# Shaping a nanobody against a histidine kinase-like protein

A phenylalanine at the end of a helix is the landmark of this site on a histidine kinase-like protein from Actinomycetes. Most of the surrounding surface is loop. The binder is a nanobody, numbered sequentially rather than by an antibody scheme. All structures are computed, and every gain or loss in binding is a prediction, with no measurement behind it.

Target sequence: MPVVRFGFSPAPVHVRTARLVASSVAQQAPLPGELLSEVRQATGEACSRAVVRHRRFGISDLVRMQLTIGAHFVAEVADFAPVTSTQLRDVSPDPADLTTQTADDDTLTEEVALTLLAGLVTDLQVIEAPDGIGSIVRMSWPL

Starting nanobody: DVQLVESGGGLVQPGGSLRLSCAASESTFSLYSMAWYRQGPGEQRELVAVINPKGETLYADSVKGRFTISRDNAKNMVYLLMSNLRPEDTAVYYCNRIRGEPWGQGTQVTVSS

Computed backbone of the complex, before any changes:
């Protein structure tokens, strides 16, 4: 089962490279062309969100990415920012909360990215580390 | 490298209060998010509270409404005000930046009737 793993510094310029790598790997999978476009956009949004989260909390660690070709094409983006149920936005259950006027640009970008991902990817999971540091955005497309 | 000295722990009755202090030696302290963690007997270290460089705070559900994290960037200090303490808050408390190493010695908080 092919697996590609890499990391990148949490800077916006590297999101484009990460997206290109993900797109290149996805082209090796038997994905319909329209799903390939979804993979490209979704991985970009997930990587951008991870970069924003690292910048918000001053985290210099690499954002980590893993791409797997099996029964599904799976893309996982891991960040090391803190996670709690008290984070300013719970992006999973209520898109209306994304309209709050108290969020700054970084917080808003982070929340918009998860809302976009929820609309793009049917099989989307946000897996939070039990110790409260780090999360994985897991995106899956059937092959 | 960064040295972290936690203090202010002790023995307290349920419902009591304590204020923990963390002194950091790093001159770039104000650029980091700082956090308090705790580790109970036989447990993994867990996040309690975070304060980022802008002063935004996040809390674990188990302490929300009872604990307050704050920082004094001029003195390189982080604080944790703990109110309405419960026996399950008994732990060694550590401060650190997110994914920071090394860890300090920690400060023991014991809540018992």
């Amino acid at each position: 089962m092919p697996v590609v793993r890499f990391g990148f510094s949490p800077a916006p310029v590297h999101v484009r490279t990460a997206r290109l790598v993900a797109s290149s790997v996805a082209q090796q999978a038997p994905l319909p062309g329209e799903l390939l476009s979804e993979v490209r956009q979704a991985t970009g949004e997930a990587c951008s969100r991870a970069v924003v989260r690292h910048r918000r909390f001053g985290i210099s660690d690499l954002v980590r990415m893993q791409l797997t070709i099996g029964a599904h094409f799976v893309a996982e983006v891991a960040d090391f920012a803190p996670v709690t149920s008290t984070q300013l936005r719970d992006v999973s259950p209520d898109p209306a909360d994304l309209t709050t006027q108290t969020a700054d640009d970084d917080t808003l970008t982070e929340e918009v990215a998860l809302t976009l991902l929820a609309g793009l990817v049917t099989d989307l999971q946000v897996i939070e580390a039990p110790d409260g540091i780090g999360s994985i955005v897991r995106m899956s497309w059937p092959l | 490298d960064v040295q972290l000295v936690e203090s202010g722990g002790g023995l307290v009755q349920p419902g009591g209060s304590l204020r923990l202090s963390c002194a950091a030696s790093e001159s770039t302290f104000s650029l980091y998010s700082m956090a308090w963690y705790r580790q109970g007997p036989g447990e993994q270290r867990e996040l309690v509270a975070v304060i980022n460089p802008k002063g935004e705070t996040l809390y674990a559900d188990s302490v929300k409404g009872r604990f307050t994290i704050s920082r004094d960037n001029a003195k390189n200090m982080v604080y944790l005000l703990m109110s309405n303490l419960r026996p399950e808050d008994t732990a060694v408390y550590y401060c650190n930046r997110i994914r920071g190493e090394p860890w300090g010695q920690g400060t023991q908080v014991t809540v018992s009737s």

In the starting model, binder S33 (CDR1), V50 and N52 (CDR2) surround that phenylalanine, target F57. Binder I98 and R99 (CDR3) reach the neighboring loops, while framework Y37 and L47 meet target residues 131–133.

Each step mutates the best design so far, and its mutations carry forward only if it comes out ahead in the prediction.

## Step 1: Y32F, E56D, Y59L

Binder E56 forms a salt bridge with target R56, near the like-charged target D104. Binder Y32 and Y59 graze target G58 and T84, respectively. What follows from trimming all three?

Computed binding goes down sharply, and the binder cannot be placed reliably. Aspartate may be too short for the bridge, though the other mutations could also be responsible.

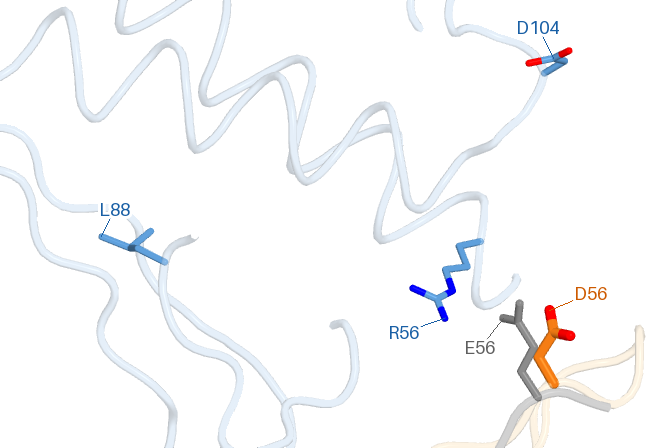
E56D beside target R56, L88 and D104, with the old side chain gray, the new one orange and target residues blue. The close-ups each come from a single predicted structure, whose polar contacts are dashed; the text follows the consensus of the predictions, so the two can differ.

## Step 2: K54R, L58A, I98Y

Binder K54 makes no lasting contact, L58 rests on target P82, and I98 lies against target I59 and I133. How does a smaller residue at 58 combine with a larger one at 98?

The variant comes out far behind in the prediction, with no dependable pose. Alanine may leave target P82 poorly covered, but no mutation is tested alone.

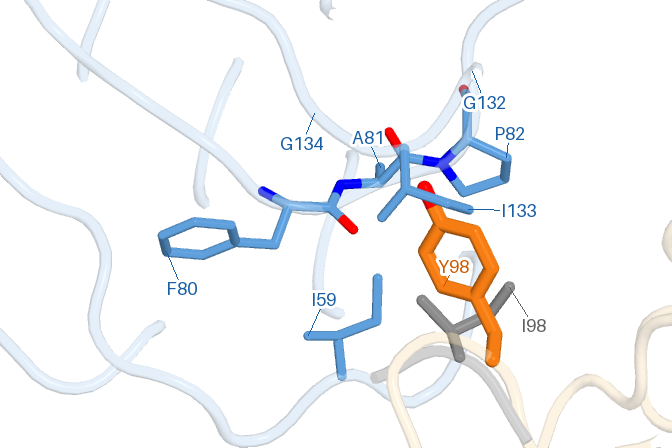
I98Y laid onto the earlier pose, near target I59, F80, P82 and I133.

## Step 3: E56K, I98H

Binder E56 pairs with target R56, and I98 sits between target isoleucines. What do lysine and histidine do here?

Predicted binding is much weaker, and the placement is uncertain. Lysine would face a positive arginine, while histidine brings polarity to a greasy patch. Either could hurt.

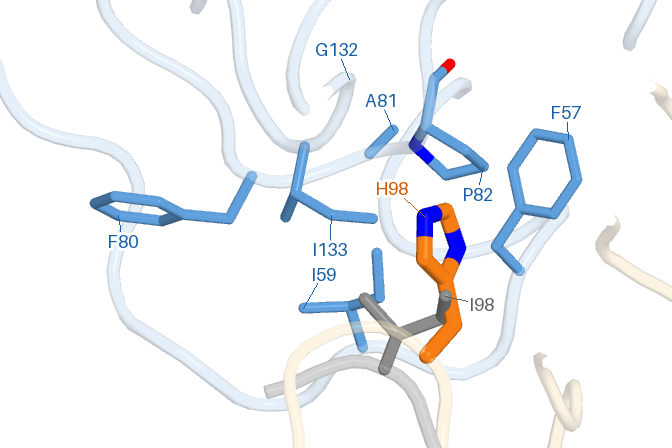
I98H laid onto the earlier pose, near target I59, F80 and I133.

## Step 4: Y32L, G55D, T57I

Binder Y32 only brushes target G58, while G55 and T57 in CDR2 have no steady partner. Does changing them matter?

Computed binding goes up, and all three mutations are kept. None of the new residues holds a target contact, but the pose shifts and binder E56 is no longer close to target D104. Reduced repulsion may contribute.

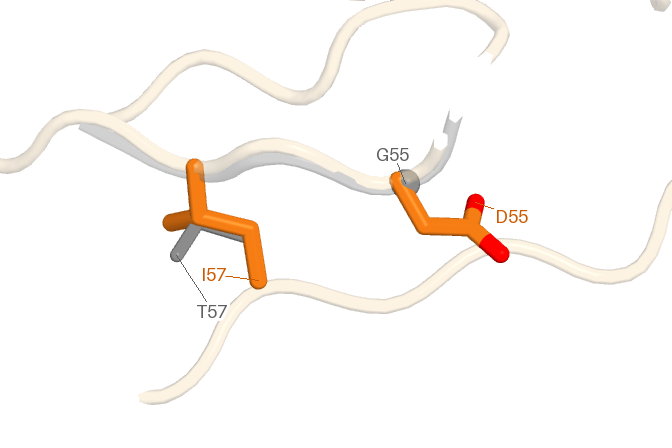
T57I and G55D, with the old binder laid onto the new pose and no target residue close enough to draw.

## Step 5: S33T, L58M, R99E

Binder S33 touches target F57 and hydrogen-bonds to its backbone. Binder L58 now covers target F57, P82 and T84, and R99 lies on target F80 while salt-bridging to D61. How do the replacements fare?

They fall far behind in the prediction and yield no credible pose. Glutamate facing target D61 is a likely problem, since attraction would become repulsion.

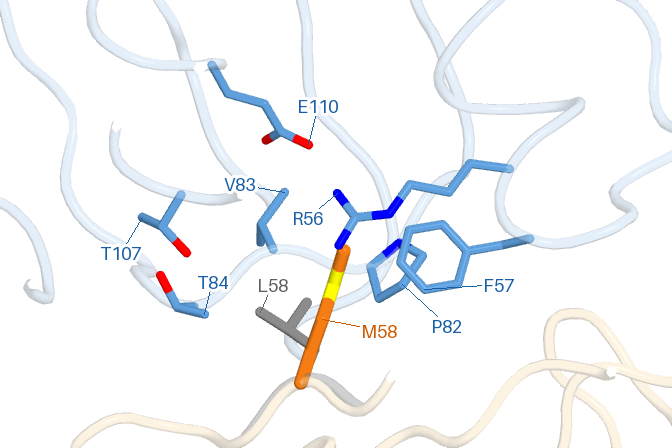
L58M laid onto the earlier pose, near target F57, P82 and T84.

## Step 6: L58F, Y59R, R99P

Binder L58 covers target F57, P82 and T84, Y59 skims T84, and R99 pairs with target D61. What is the effect of this trio?

Computed binding drops steeply, leaving the pose unresolved. Proline cannot form the salt bridge and may distort CDR3, while phenylalanine may crowd the leucine's niche.

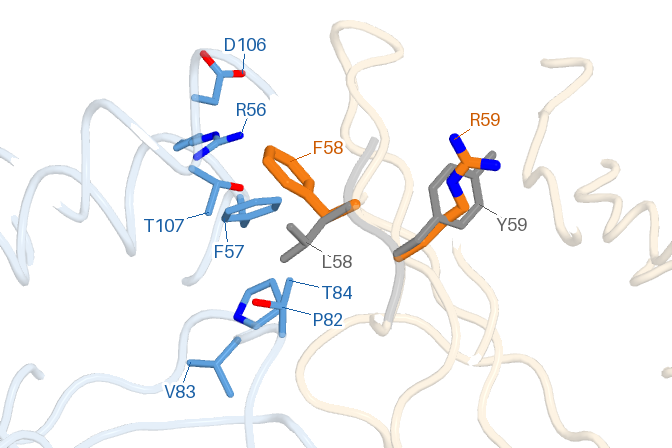
L58F and Y59R laid onto the earlier pose, near target F57, P82 and T84.

## Step 7: L32N, P53V, I98Y

Binder L32 and P53 make no regular contact, and I98 touches target I59 and I133. How does tyrosine fare in this company?

Predicted binding is stronger, so all three mutations join the best design so far. Binder Y98 retains the isoleucine contacts, adds target P82 and hydrogen-bonds to the backbone of target F80. N32 and V53 stay off the target.

The pose shifts. Binder E46 meets target D131 and E56 returns near target D104. Binder L47 leaves target I133, and R99 lies less closely against target D61 but keeps its salt bridge. Tyrosine plausibly drives the gain, although step 2 shows that its context matters.

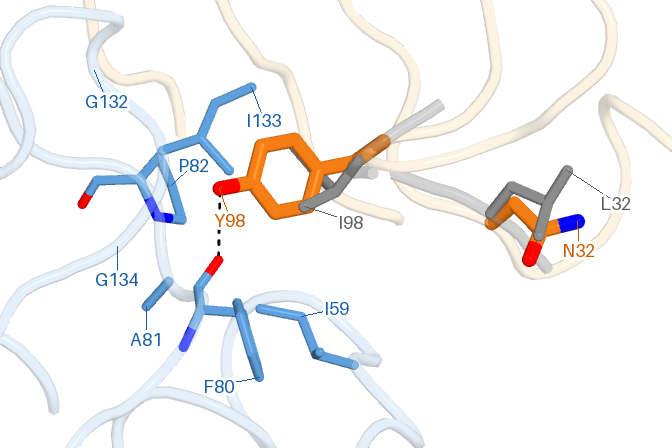
I98Y and L32N, with target I59, F80, P82 and I133.

## Step 8: N52P, L58I, Y98F

Binder N52 touches target F57 and hydrogen-bonds to the backbone of target R56. Binder L58 meets target P82 and T84, and Y98 bonds to the target F80 backbone. What happens with nonpolar residues at all three?

Predicted binding weakens greatly, with no trustworthy pose. Neither proline nor phenylalanine can supply the original hydrogen bond, which may explain the loss.

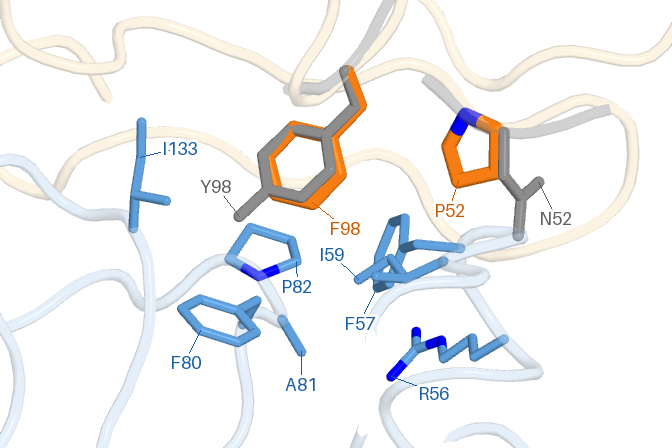
Y98F and N52P laid onto the earlier pose, near target R56, F57 and F80.

## Step 9: Y59L, R99S

Binder Y59 lightly touches target T84, while R99 bridges to target D61 and contacts F80 and I133. What do smaller side chains do?

Computed binding goes far down, and no convincing placement emerges. Serine lacks arginine's charge and reach, though Y59L, also present in step 1, may share the blame.

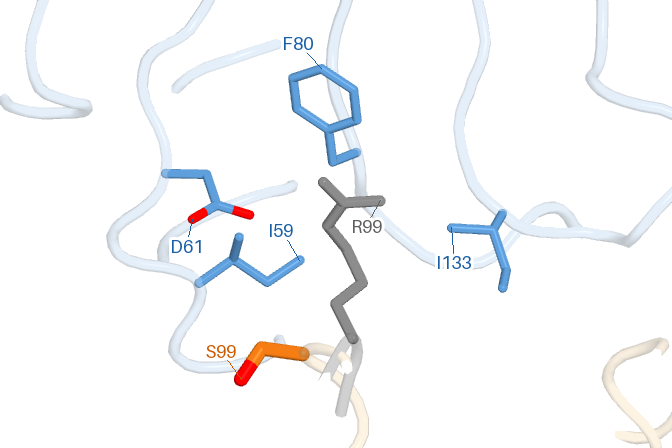
R99S beside target I59, D61, F80 and I133.

## Step 10: T28V, F29V

Binder T28 and F29 sit in CDR1 without steady target contacts. Do valines make a difference?

The variant comes out ahead in the prediction, and both are retained. Neither valine engages the target, so the contacts do not explain the gain.

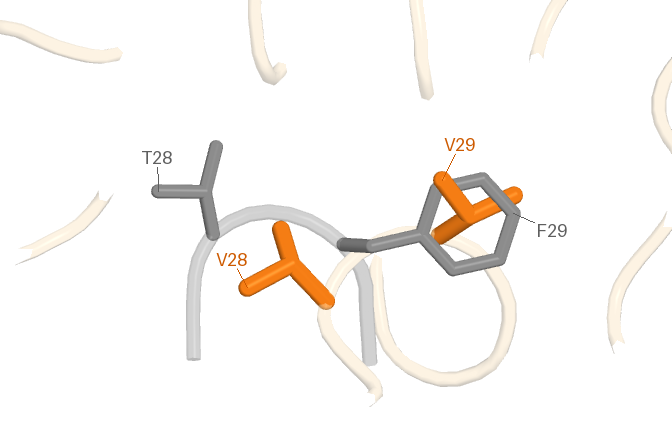
T28V and F29V, with no target residue close enough to draw.

## Step 11: V28I, I57L, L58A

Binder V28 and I57 lack steady partners, whereas L58 spans target F57, P82 and T84. How do these hydrophobic swaps fare?

Predicted binding is weaker. Binder A58 reaches only target P82, L57 grazes target Q87 and L88, and I28 remains unengaged. The lost leucine contacts probably matter, since binding falls in the model even as binder E56 moves away from target D104.

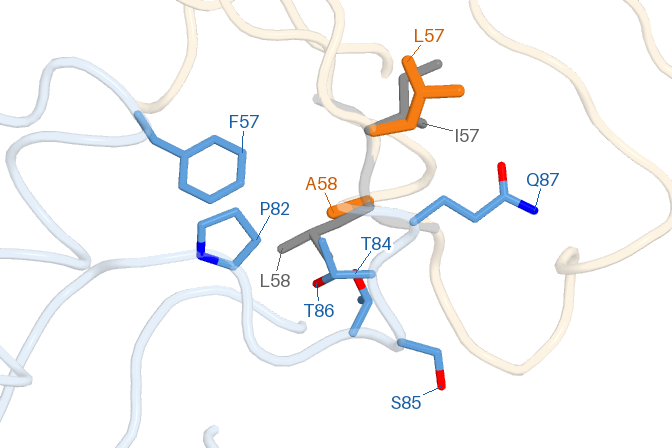
L58A and I57L, with the old binder laid onto the new pose, near target F57, P82, T84 and Q87.

## Step 12: S33V, N52I, R99F

Binder S33 and N52 bond to the target backbone at F57 and R56, and R99 pairs with target D61. What if all three become hydrophobic?

Computed binding plunges, and the pose becomes unreliable. The new side chains can form none of those polar links, and extra hydrophobic surface apparently cannot compensate.

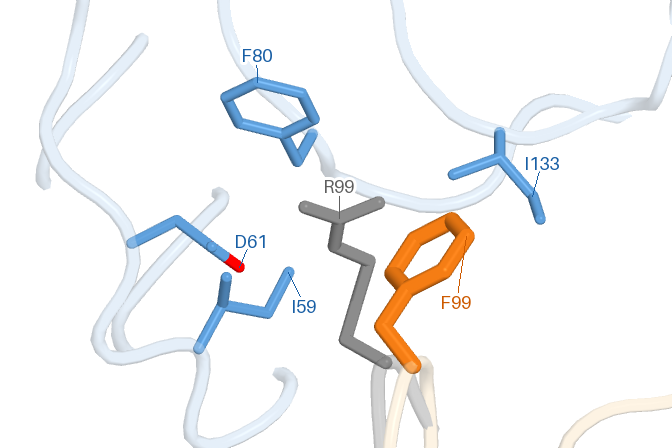
R99F laid onto the earlier pose, near target D61, F80 and I133.

## Step 13: S33G, N52D, Y98R

Binder S33 and N52 flank target F57, while Y98 lies against target I59, A81, P82 and I133. How do glycine and two charges fit?

The design lands far behind in the prediction, without a settled pose. Glycine loses the hydroxyl, aspartate lacks asparagine's hydrogen-bond donor, and arginine brings charge to a nonpolar patch. Any could contribute.

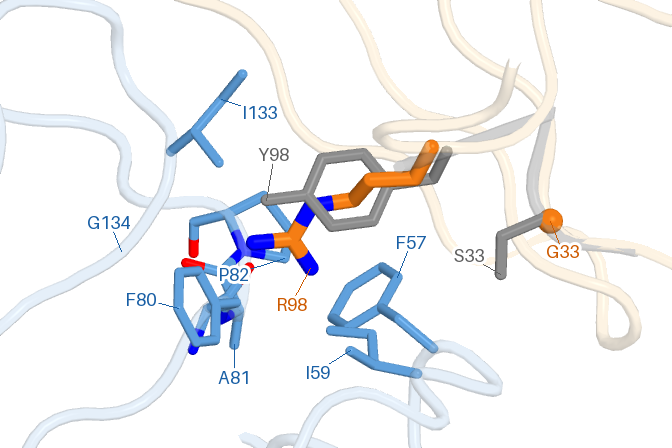
Y98R and S33G laid onto the earlier pose, near target F57, I59, P82 and I133.

## Step 14: S33I, V50S, L58M

Binder S33, V50 and L58 all touch target F57, and the latter two also meet target P82. What comes of reshaping this cluster?

Predicted binding is far weaker, and the model cannot seat the binder with confidence. Isoleucine forfeits the serine's hydrogen bond, and serine at 50 probably gives poorer hydrophobic cover.

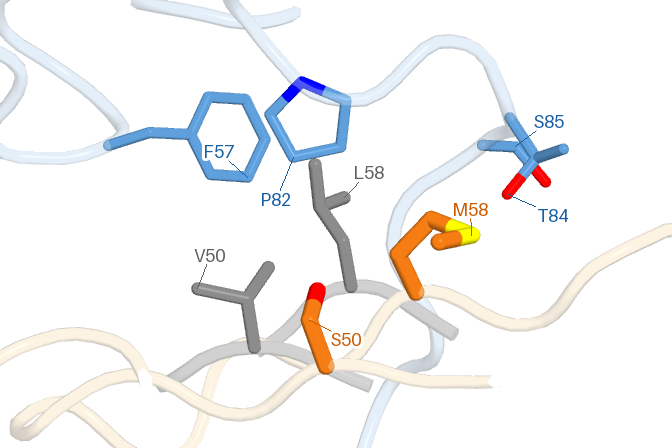
L58M and V50S beside target F57, P82, T84 and S85.

## Step 15: Y59I, Y98F, R99K

Binder Y59 grazes target T84, Y98 bonds to the target F80 backbone, and R99 bridges to target D61. What happens when the ring at 98 and the charge at 99 are preserved?

Computed binding goes down. Binder F98 keeps the nonpolar contacts but loses the hydrogen bond. Binder K99 keeps the salt bridge and touches target I59, F80 and I133. The binder's new I59 meets target Q87 and makes backbone hydrogen bonds with target S85, while binder Y37 loses target I133. The missing hydroxyl at 98 is a plausible cause, though it is not isolated.

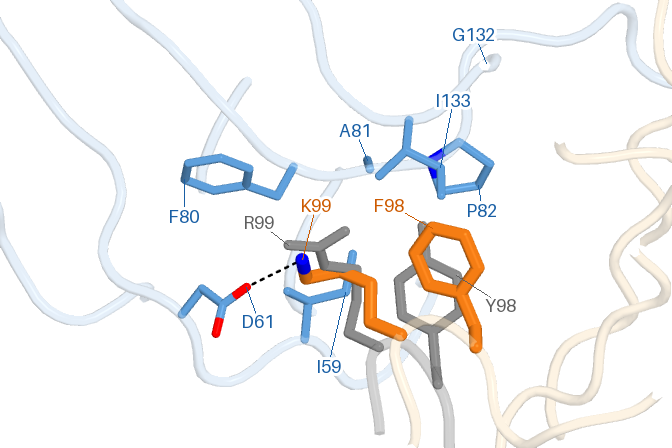
Y98F and R99K beside target I59, D61, F80 and I133.

## Step 16: D55G, L58A, Y98V

Binder D55 has no steady partner, L58 covers target F57, P82 and T84, and Y98 spans the patch beside target F80. What does shrinking all three do?

The variant comes out far behind in the prediction, and the pose shifts. Binder A58 retains only target T84, and V98 only target I59 and P82, without the hydrogen bond. Binder G55 skims target D90 and R99 gains target I59, apparently too little to offset the losses.

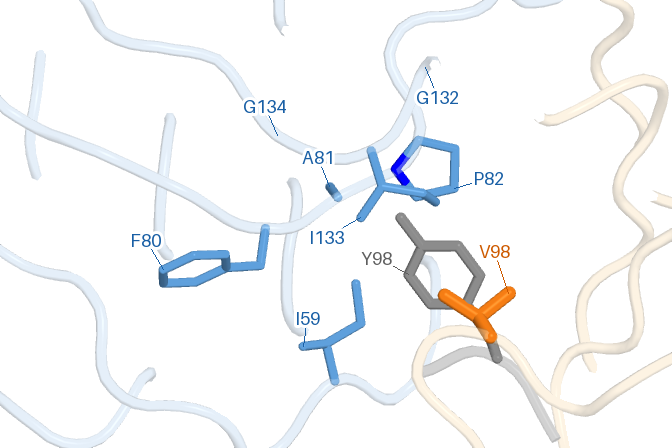
Y98V beside target I59, F80, P82 and I133.

## The final design

The design from step 10 is the best overall, carrying T28V, F29V, Y32N, P53V, G55D, T57I and I98Y. Its modelled interface is confident, and its predicted binding is far stronger than the starting design's.

Final nanobody: DVQLVESGGGLVQPGGSLRLSCAASESVVSLNSMAWYRQGPGEQRELVAVINVKDEILYADSVKGRFTISRDNAKNMVYLLMSNLRPEDTAVYYCNRYRGEPWGQGTQVTVSS

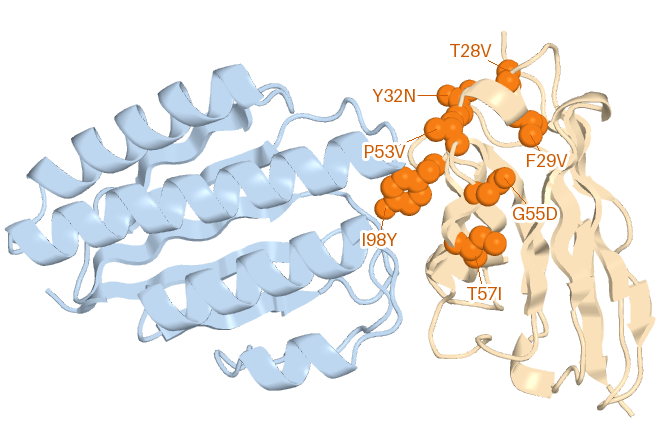
The whole final complex, with the target pale blue, the binder pale orange and side chains that differ from the start as orange spheres.

## What this target wants

The predictions favor close cover of target F57 and P82 by binder V50 and L58, alongside small hydrogen-bond donors, S33 and N52, for the target backbone. At binder 98 they favor tyrosine, whose ring suits the patch around target I59, P82 and I133 and whose hydroxyl can reach the F80 backbone. They also favor complementary charges, with binder R99 facing target D61 and binder E56 facing target R56. Framework Y37, E46 and L47 support the interface along target residues 131–133.

Because mutations came in groups, individual preferences remain inferences. The predictions argue against reversing those charges, removing the hydrogen-bonding groups, or shrinking or reshaping binder L58. They leave the most room for change at CDR1 and CDR2 positions that make little or no contact with the target.